# Designing a minibinder against Flavobacterium SecB

The binder covers a surface of the preprotein translocase subunit SecB formed by an N-terminal loop and strand and the helical face beside them. All structures and effects on binding described here come from prediction, not from laboratory tests.

Target sequence: MSDNNKTYKLKSLSLIESNFRREAEIDFSIEIENEIDIDIQHTLIANDVIITLQVDLIGKYKRKKLFRFTTKYLGVFEIGNEDILPVEKFVEANGPAIMYPFIREHIAGTSLKAGMKPVLLPPVNFIKLSLDNKAKKALSK

Starting binder, 70 residues: GEEEEIEYLKELLRKLEEGGYIAESVVERMFERLDSNDPERKKIVIDDYLEFAYNMMYFLRINLGIDLEV

Predicted starting complex, target first:
């Protein structure tokens, strides 16, 4: 039975990697600089696209690393009507944007358990991130 | 308050699940997190799950022309 109005559906969302480390002694009165790196990968399996969203977050002060998070989420999406929204466009922005709040929640929760102020990830423009990654890859062989 | 915010969020999530945009099992796990007795974690979960729901609603409206009523 064909469904011309079929939309993308989030079937499953799983935390598949969570690594956290901090210095035992941190001066919480200082202004810590957060360095963020985001990696997006995907795989097509049958009628699904699997998106892996990874965030690396390093808290630094004067070049000293005070804490680090590495967090990876796996989202399984049933592919919708590709004539309306091709899967290639979905994985570049829409899927990651749907998944990102879950990573933010995890990092904030972990930082609270670690006796820190909640570390809150900033908003991300995944369209711009995708364009920047493509330009960087084209320059580096 | 918080209780009203949680009920509003659950309604958003139910609408998303009824429309077929989120699997029931995903919504069930989100409800479990929202019903937690840990008050510090609960506030974080509410805020982030509201953002998730709004991102889903925005995606549906802008990219697919679908408006959900809440």
């Amino acid at each position: 039975m064909s469904d011309n109005n079929k939309t993308y559906k989030l079937k499953s969302l799983s935390l598949i990697e969570s690594n956290f480390r901090r210095e035992a002694e941190i001066d919480f009165s200082i202004e810590i600089e957060n360095e963020i790196d985001i990696d997006i990968q995907h795989t097509l399996i049958a009628n699904d696209v699997i998106i892996t969203l990874q965030v690396d977050l390093i808290g630094k002060y004067k070049r000293k690393k005070l804490f680090r998070f590495t967090t990876k989420y796996l989202g399984v999406f049933e592919i919708g009507n590709e004539d309306i929204l091709p899967v290639e466009k979905f994985v570049e922005a829409n899927g990651p944007a749907i998944m990102y709040p879950f990573i933010r929640e995890h990092i904030a929760g972990t930082s609270l358990k670690a006796g820190m102020k909640p570390v809150l990830l900033p908003p991300v423009n995944f369209i711009k991130l995708s364009l920047d990654n493509k330009a960087k890859k084209a320059l580096s062989k | 308050g918080e209780e009203e915010e949680i009920e509003y969020l659950k309604e958003l999530l139910r609408k998303l699940e009824e429309g077929g945009y989120i699997a029931e099992s995903v919504v069930e796990r989100m409800f479990e997190r929202l019903d937690s007795n840990d008050p510090e974690r609960k506030k974080i979960v509410i805020d982030d799950y509201l953002e998730f729901a709004y991102n889903m609603m925005y995606f549906l409206r802008i990219n697919l022309g679908i408006d959900l009523e809440v």

Each candidate edits the parent, meaning the best binder so far. The parent changes only where stated.

## 1. M30R

Q: Binder M30, in helix 2, rests against target F102. What does arginine do here?

A: Computed binding stays about level. R30 still meets F102, and binder I22 and V26 gain contact with target L10, but binder R29 loses its hydrogen bond to target L13's backbone. These changes may offset each other.

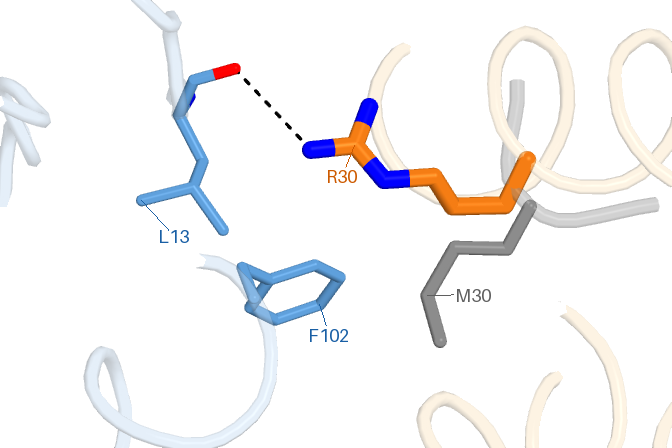
M30R near target L13 and F102, with the old side chain gray, the new orange and target residues blue. Dashes in these pictures mark polar contacts in a single prediction; the text goes by what most predictions agree on, which may be fewer bonds.

## 2. N55D

Q: Binder N55, in helix 3, hydrogen-bonds to target A97's backbone. How does aspartate compare?

A: It ranks worse, with no reliable placement on the target. Aspartate probably cannot replace the amide as a hydrogen-bond donor.

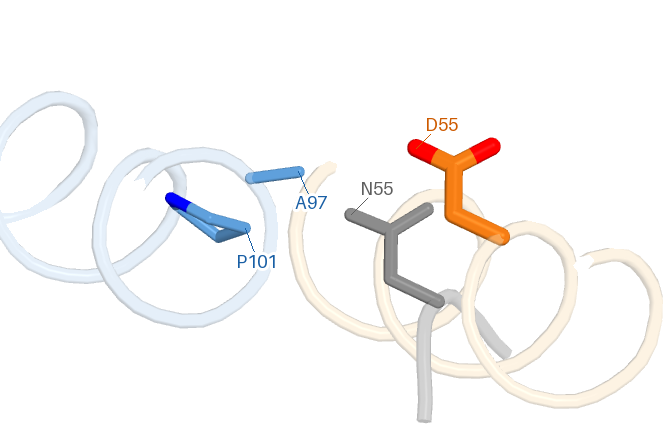
N55D beside target A97 and P101.

## 3. E40Q

Q: Binder E40, in helix 3, only grazes target L112. What happens without its charge?

A: The ranking hardly moves. Q40 sits more closely against L112 and binder I22 reaches target L10, but the charge seems to matter little.

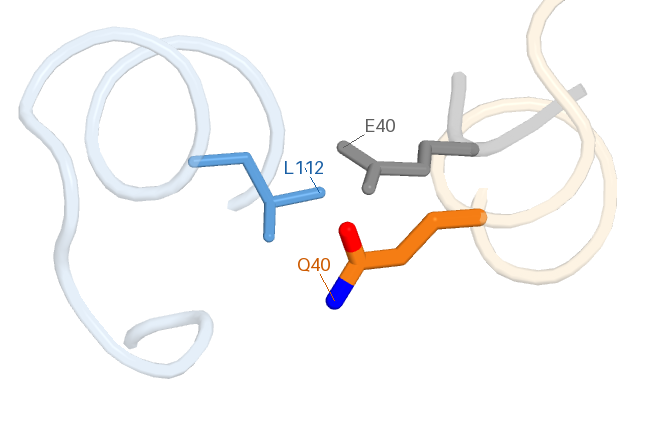
E40Q beside target L112.

## 4. F52L

Q: Binder F52, in helix 3, nestles among target L10, I98, P101 and F102. What does leucine do?

A: The edit is predicted to weaken binding, and the pose becomes uncertain. Leucine may underfill this hydrophobic pocket.

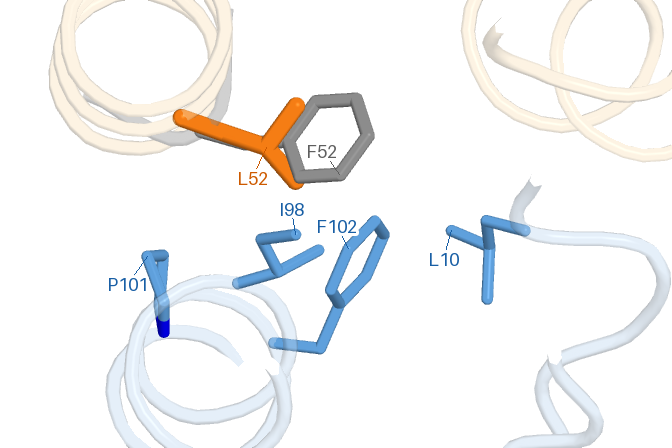
F52L among target L10, I98, P101 and F102.

## 5. F52Y

Q: How does tyrosine, which keeps binder F52's ring, fare in that pocket?

A: It ranks worse and yields no dependable pose. The hydroxyl may crowd the pocket or lack a polar partner.

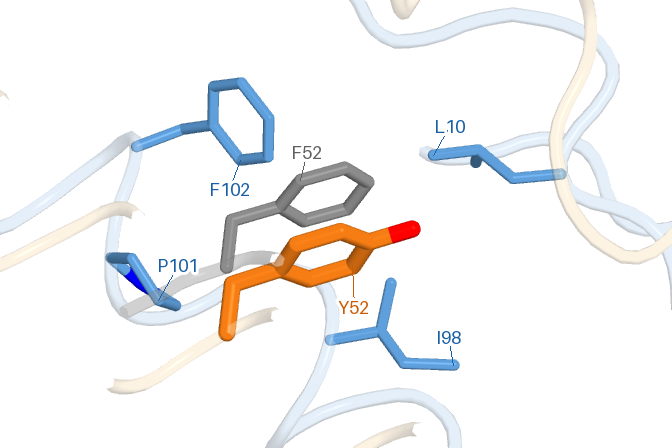
F52Y among target L10, I98, P101 and F102.

## 6. F59W

Q: Binder F59, in helix 3, touches target Y8, L85, F90 and N94. What follows from enlarging its ring?

A: Computed binding goes down, leaving the binder's position unresolved. Tryptophan is plausibly too bulky for this space.

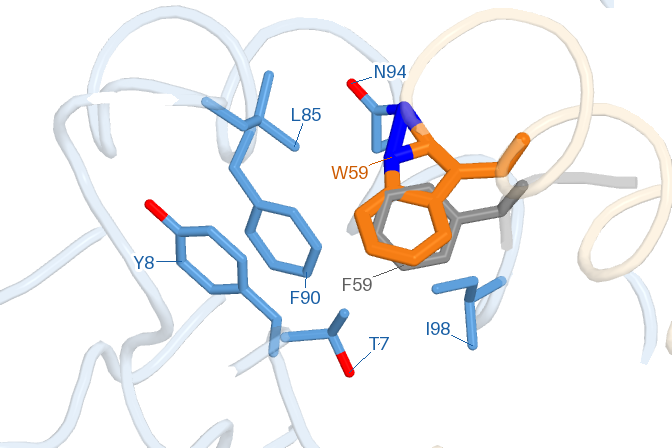
F59W near target Y8, L85, F90 and N94.

## 7. E40S

Q: What if serine replaces binder E40 at the fringe of target L112?

A: The modelled interaction is essentially unchanged. S40 also just brushes L112, and binder I22 again reaches target L10. Like glutamine, serine suggests a tolerant position.

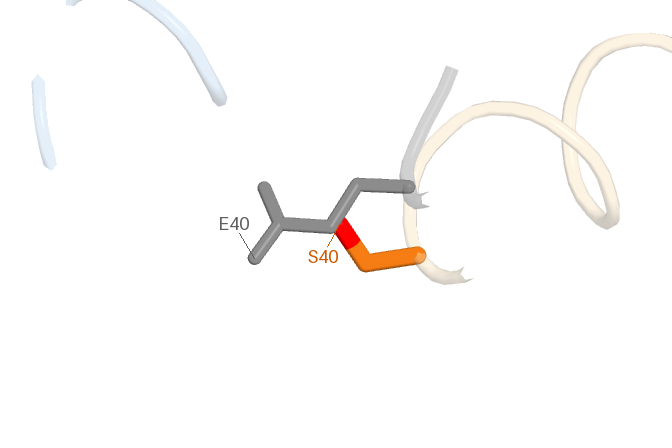
E40S, with no target residue close enough to draw.

## 8. V26S

Q: Binder V26, in helix 2, leans on target S12 in the strand. How does serine compare?

A: It is predicted to destabilize the complex, and no trustworthy pose emerges. Valine's nonpolar bulk may help seat the helix against the strand.

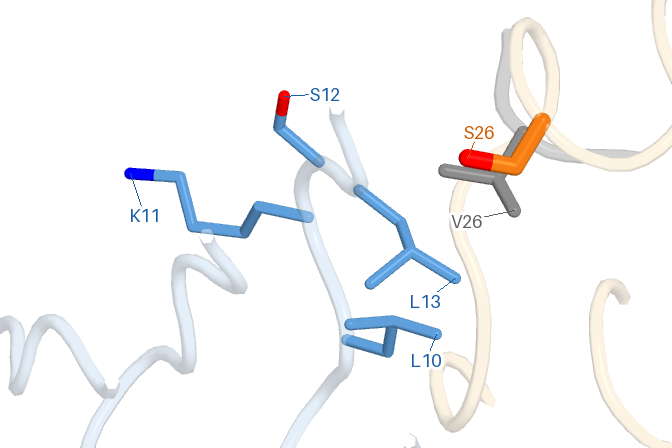
V26S, overlaid on the parent's pose, near target L10, K11, S12 and L13.

## 9. Y21L

Q: Binder loop residue Y21 contacts target T7 and forms a backbone-to-backbone hydrogen bond with target L10. What does leucine change?

A: The candidate ranks worse, with its docking in doubt. Leucine has the same backbone groups, so the loss probably involves tyrosine's side chain, which may steady the loop.

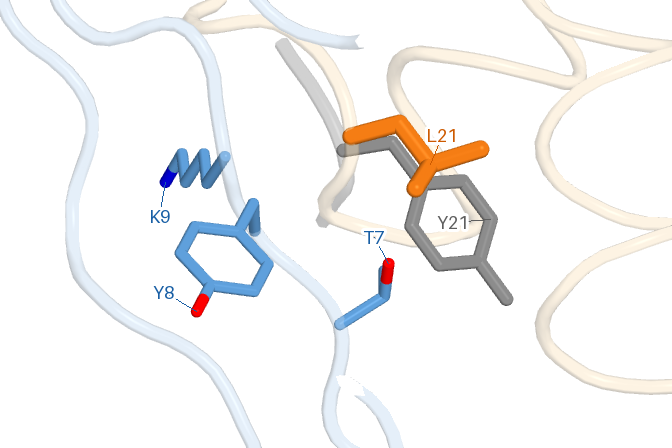
Y21L near target T7, Y8 and K9.

## 10. F52Q

Q: What does glutamine do in place of binder F52, amid target L10, I98, P101 and F102?

A: The modelled interaction gets weaker, and the pose is unreliable. An amide likely suits these nonpolar surroundings poorly. With leucine and tyrosine, this suggests that both shape and hydrophobicity matter.

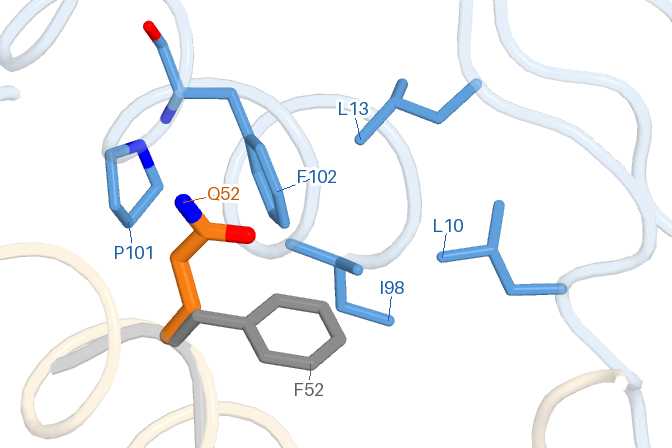
F52Q, overlaid on the parent's pose, near target L10, I98, P101 and F102.

## 11. A23E

Q: Binder loop residue A23 touches target K11 and shares a backbone hydrogen bond with target L10. What does glutamate do?

A: It is predicted to strengthen binding, and this candidate becomes the parent. E23 keeps both interactions and reaches target K9, forming a salt bridge. Complementing the lysine-rich strand is the likely benefit.

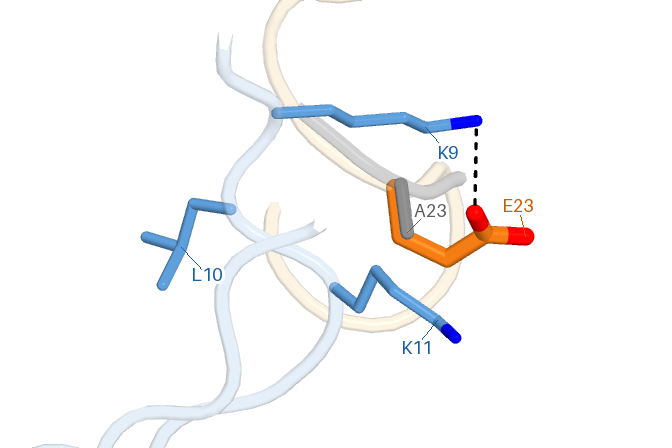
A23E beside target K9, L10 and K11.

## 12. M30Q

Q: How does glutamine fare in place of binder M30, against target F102?

A: Computed binding goes up, and the edit joins A23E in the parent. Q30 retains the F102 contact, while binder I22 and V26 meet target L10. Arginine brought those gains too, on an earlier parent, so glutamine's advantage may lie in sparing binder R29's hydrogen bond.

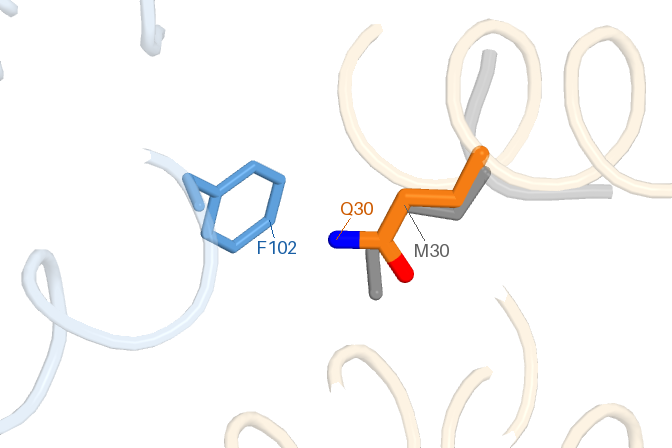
M30Q beside target F102.

## 13. F59K

Q: Binder F59 now touches target I98 as well as Y8, L85, F90 and N94. What does lysine do there?

A: It ranks far worse, without a credible pose. Burying a charge in this largely hydrophobic site is probably costly. Together with tryptophan, it suggests a close fit to phenylalanine.

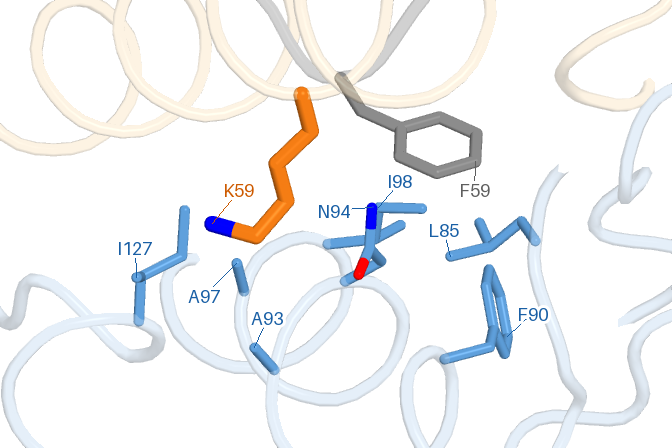
F59K near target L85, F90, N94 and I98.

## 14. L64F

Q: Binder L64, in helix 3, contacts target T7 and I84. How does phenylalanine compare?

A: The modelled interaction gets much stronger, making this the new parent. F64 keeps those partners and adds target K6, Y8 and L85, while binder N63 also meets L85. The broad ring appears to fill space between the target's loops.

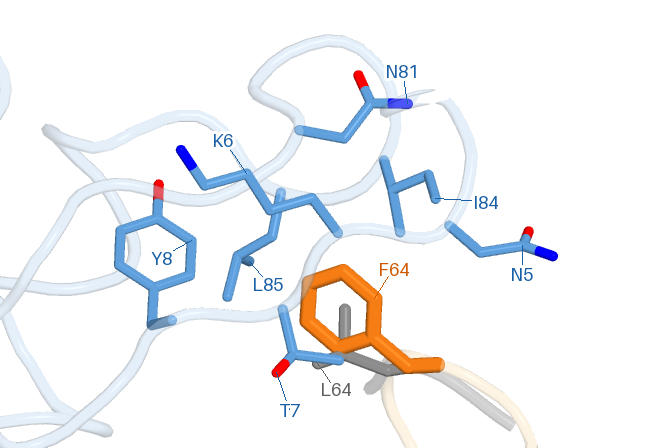
L64F among target K6, T7, Y8, I84 and L85.

## 15. N63L

Q: Binder N63, in helix 3, lies against target L85. What happens with leucine?

A: Computed binding drops sharply. L63 still touches L85, but binder F59 loses target I98. The helix may shift, though the contacts do not explain so large a drop.

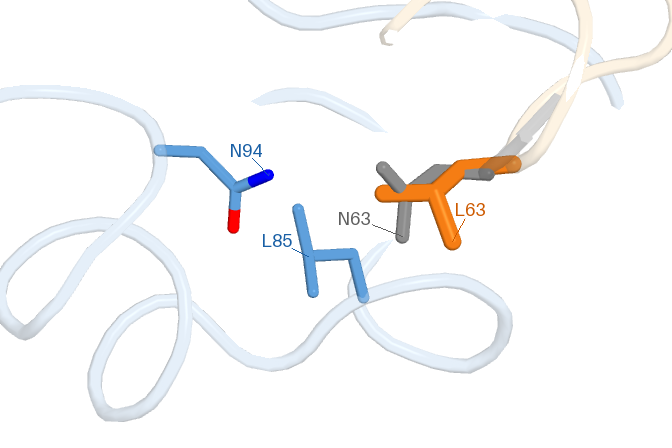
N63L near target L85 and N94.

## 16. D48L

Q: Binder D48, in helix 3, touches target P101, R104 and E105, with a salt bridge to R104 and a hydrogen bond to E105's backbone. What does leucine do?

A: It ranks about even with the parent. L48 gives up P101 and both polar bonds, stays against R104 and E105, and reaches target L120. Binder I44 loses target E105 and L112. New hydrophobic contact may compensate for the losses.

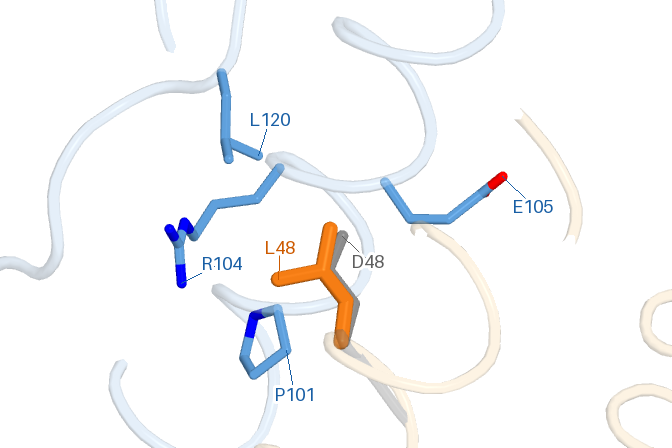
D48L near target P101, R104, E105 and L120.

## 17. F64M

Q: Binder F64 spans target K6, T7, Y8, I84 and L85. How does methionine fare?

A: It is predicted to weaken binding. M64 loses K6 and Y8. Binder N63 trades target L85 for a hydrogen bond to target N94, and binder I66 reaches T7. Like leucine, methionine seems unable to match the ring's coverage.

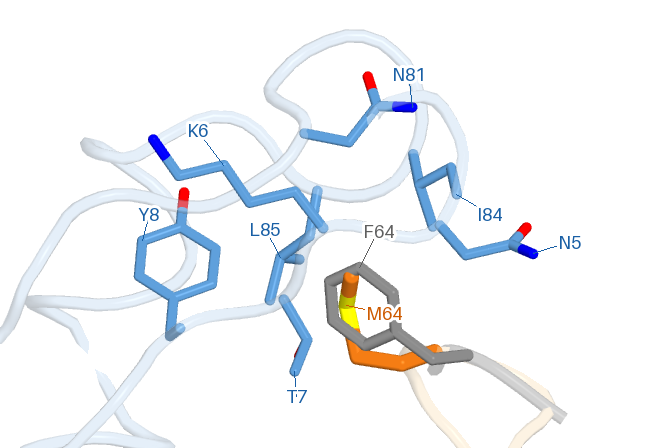
F64M among target K6, T7, Y8, I84 and L85.

## 18. I22M

Q: Binder loop residue I22 rests on target L10. What does an unbranched methionine change?

A: The candidate ranks worse. M22 still meets L10 and binder N55 gains packing against target A97, but binder V26 and F52 lose L10. Isoleucine's branched shape may hold that cluster together.

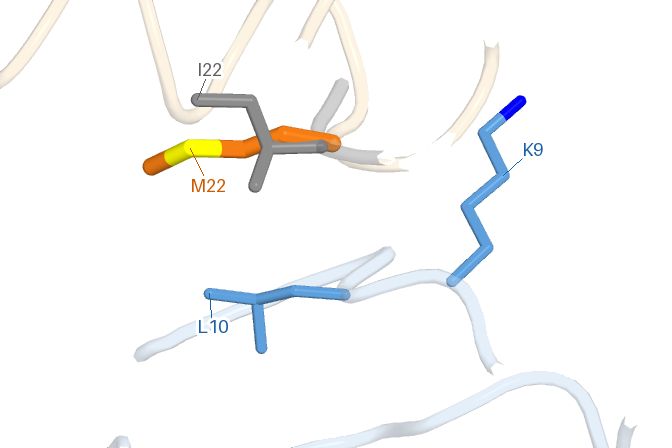
I22M beside target K9 and L10.

## 19. L60I

Q: Binder L60, in helix 3, sits against target T7. How does its isomer compare?

A: Computed binding goes down. I60 only skims T7, perhaps because branching nearer the backbone changes its reach.

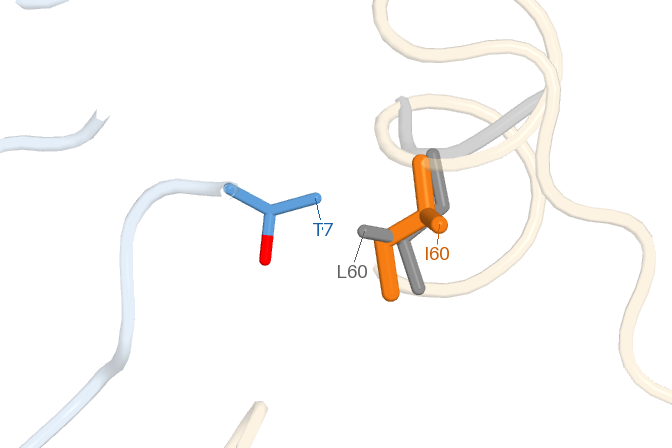
L60I beside target T7.

## The best design

The best design carries A23E+M30Q+L64F. It ranks far better than the start, and its interface is predicted with confidence.

Final sequence: GEEEEIEYLKELLRKLEEGGYIEESVVERQFERLDSNDPERKKIVIDDYLEFAYNMMYFLRINFGIDLEV

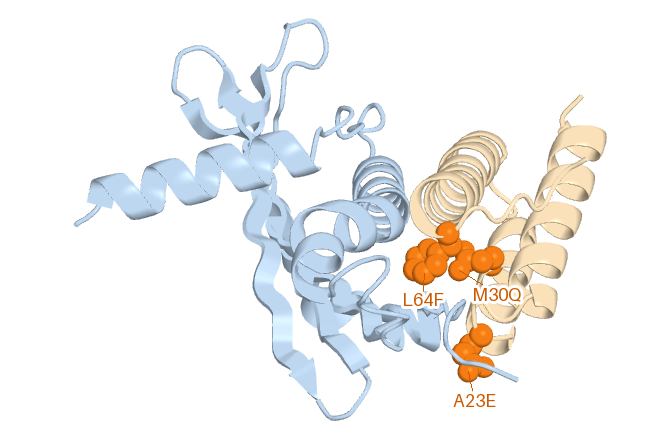
The final complex, with the target pale blue, the binder pale orange and side chains that differ from the start as orange spheres.

## What this target wants from a binder

The predictions favor phenylalanine at three binder positions: 52 in the pocket of target L10, I98, P101 and F102; 59 against target Y8, L85, F90, N94 and I98; and 64 between the target loops holding T7 and I84.

Along the target's strand and the loop before it, they favor binder Y21, branched nonpolar I22 and V26, L60, and an acidic E23 facing target K9. Elsewhere they prefer neutral amides on the binder: Q30 against target F102, N55 at target A97's backbone, and N63 beside target L85. Binder position 40 tolerates the polar residues tried, and position 48 accepts aspartate or leucine.

They argue against smaller or more polar residues at binder 52, extra bulk or positive charge at 59, an acid at 55, serine at 26, and leucine at 21 or 63. Even conservative swaps at 22 and 60 rank worse, suggesting that this surface needs matching shape as well as hydrophobicity.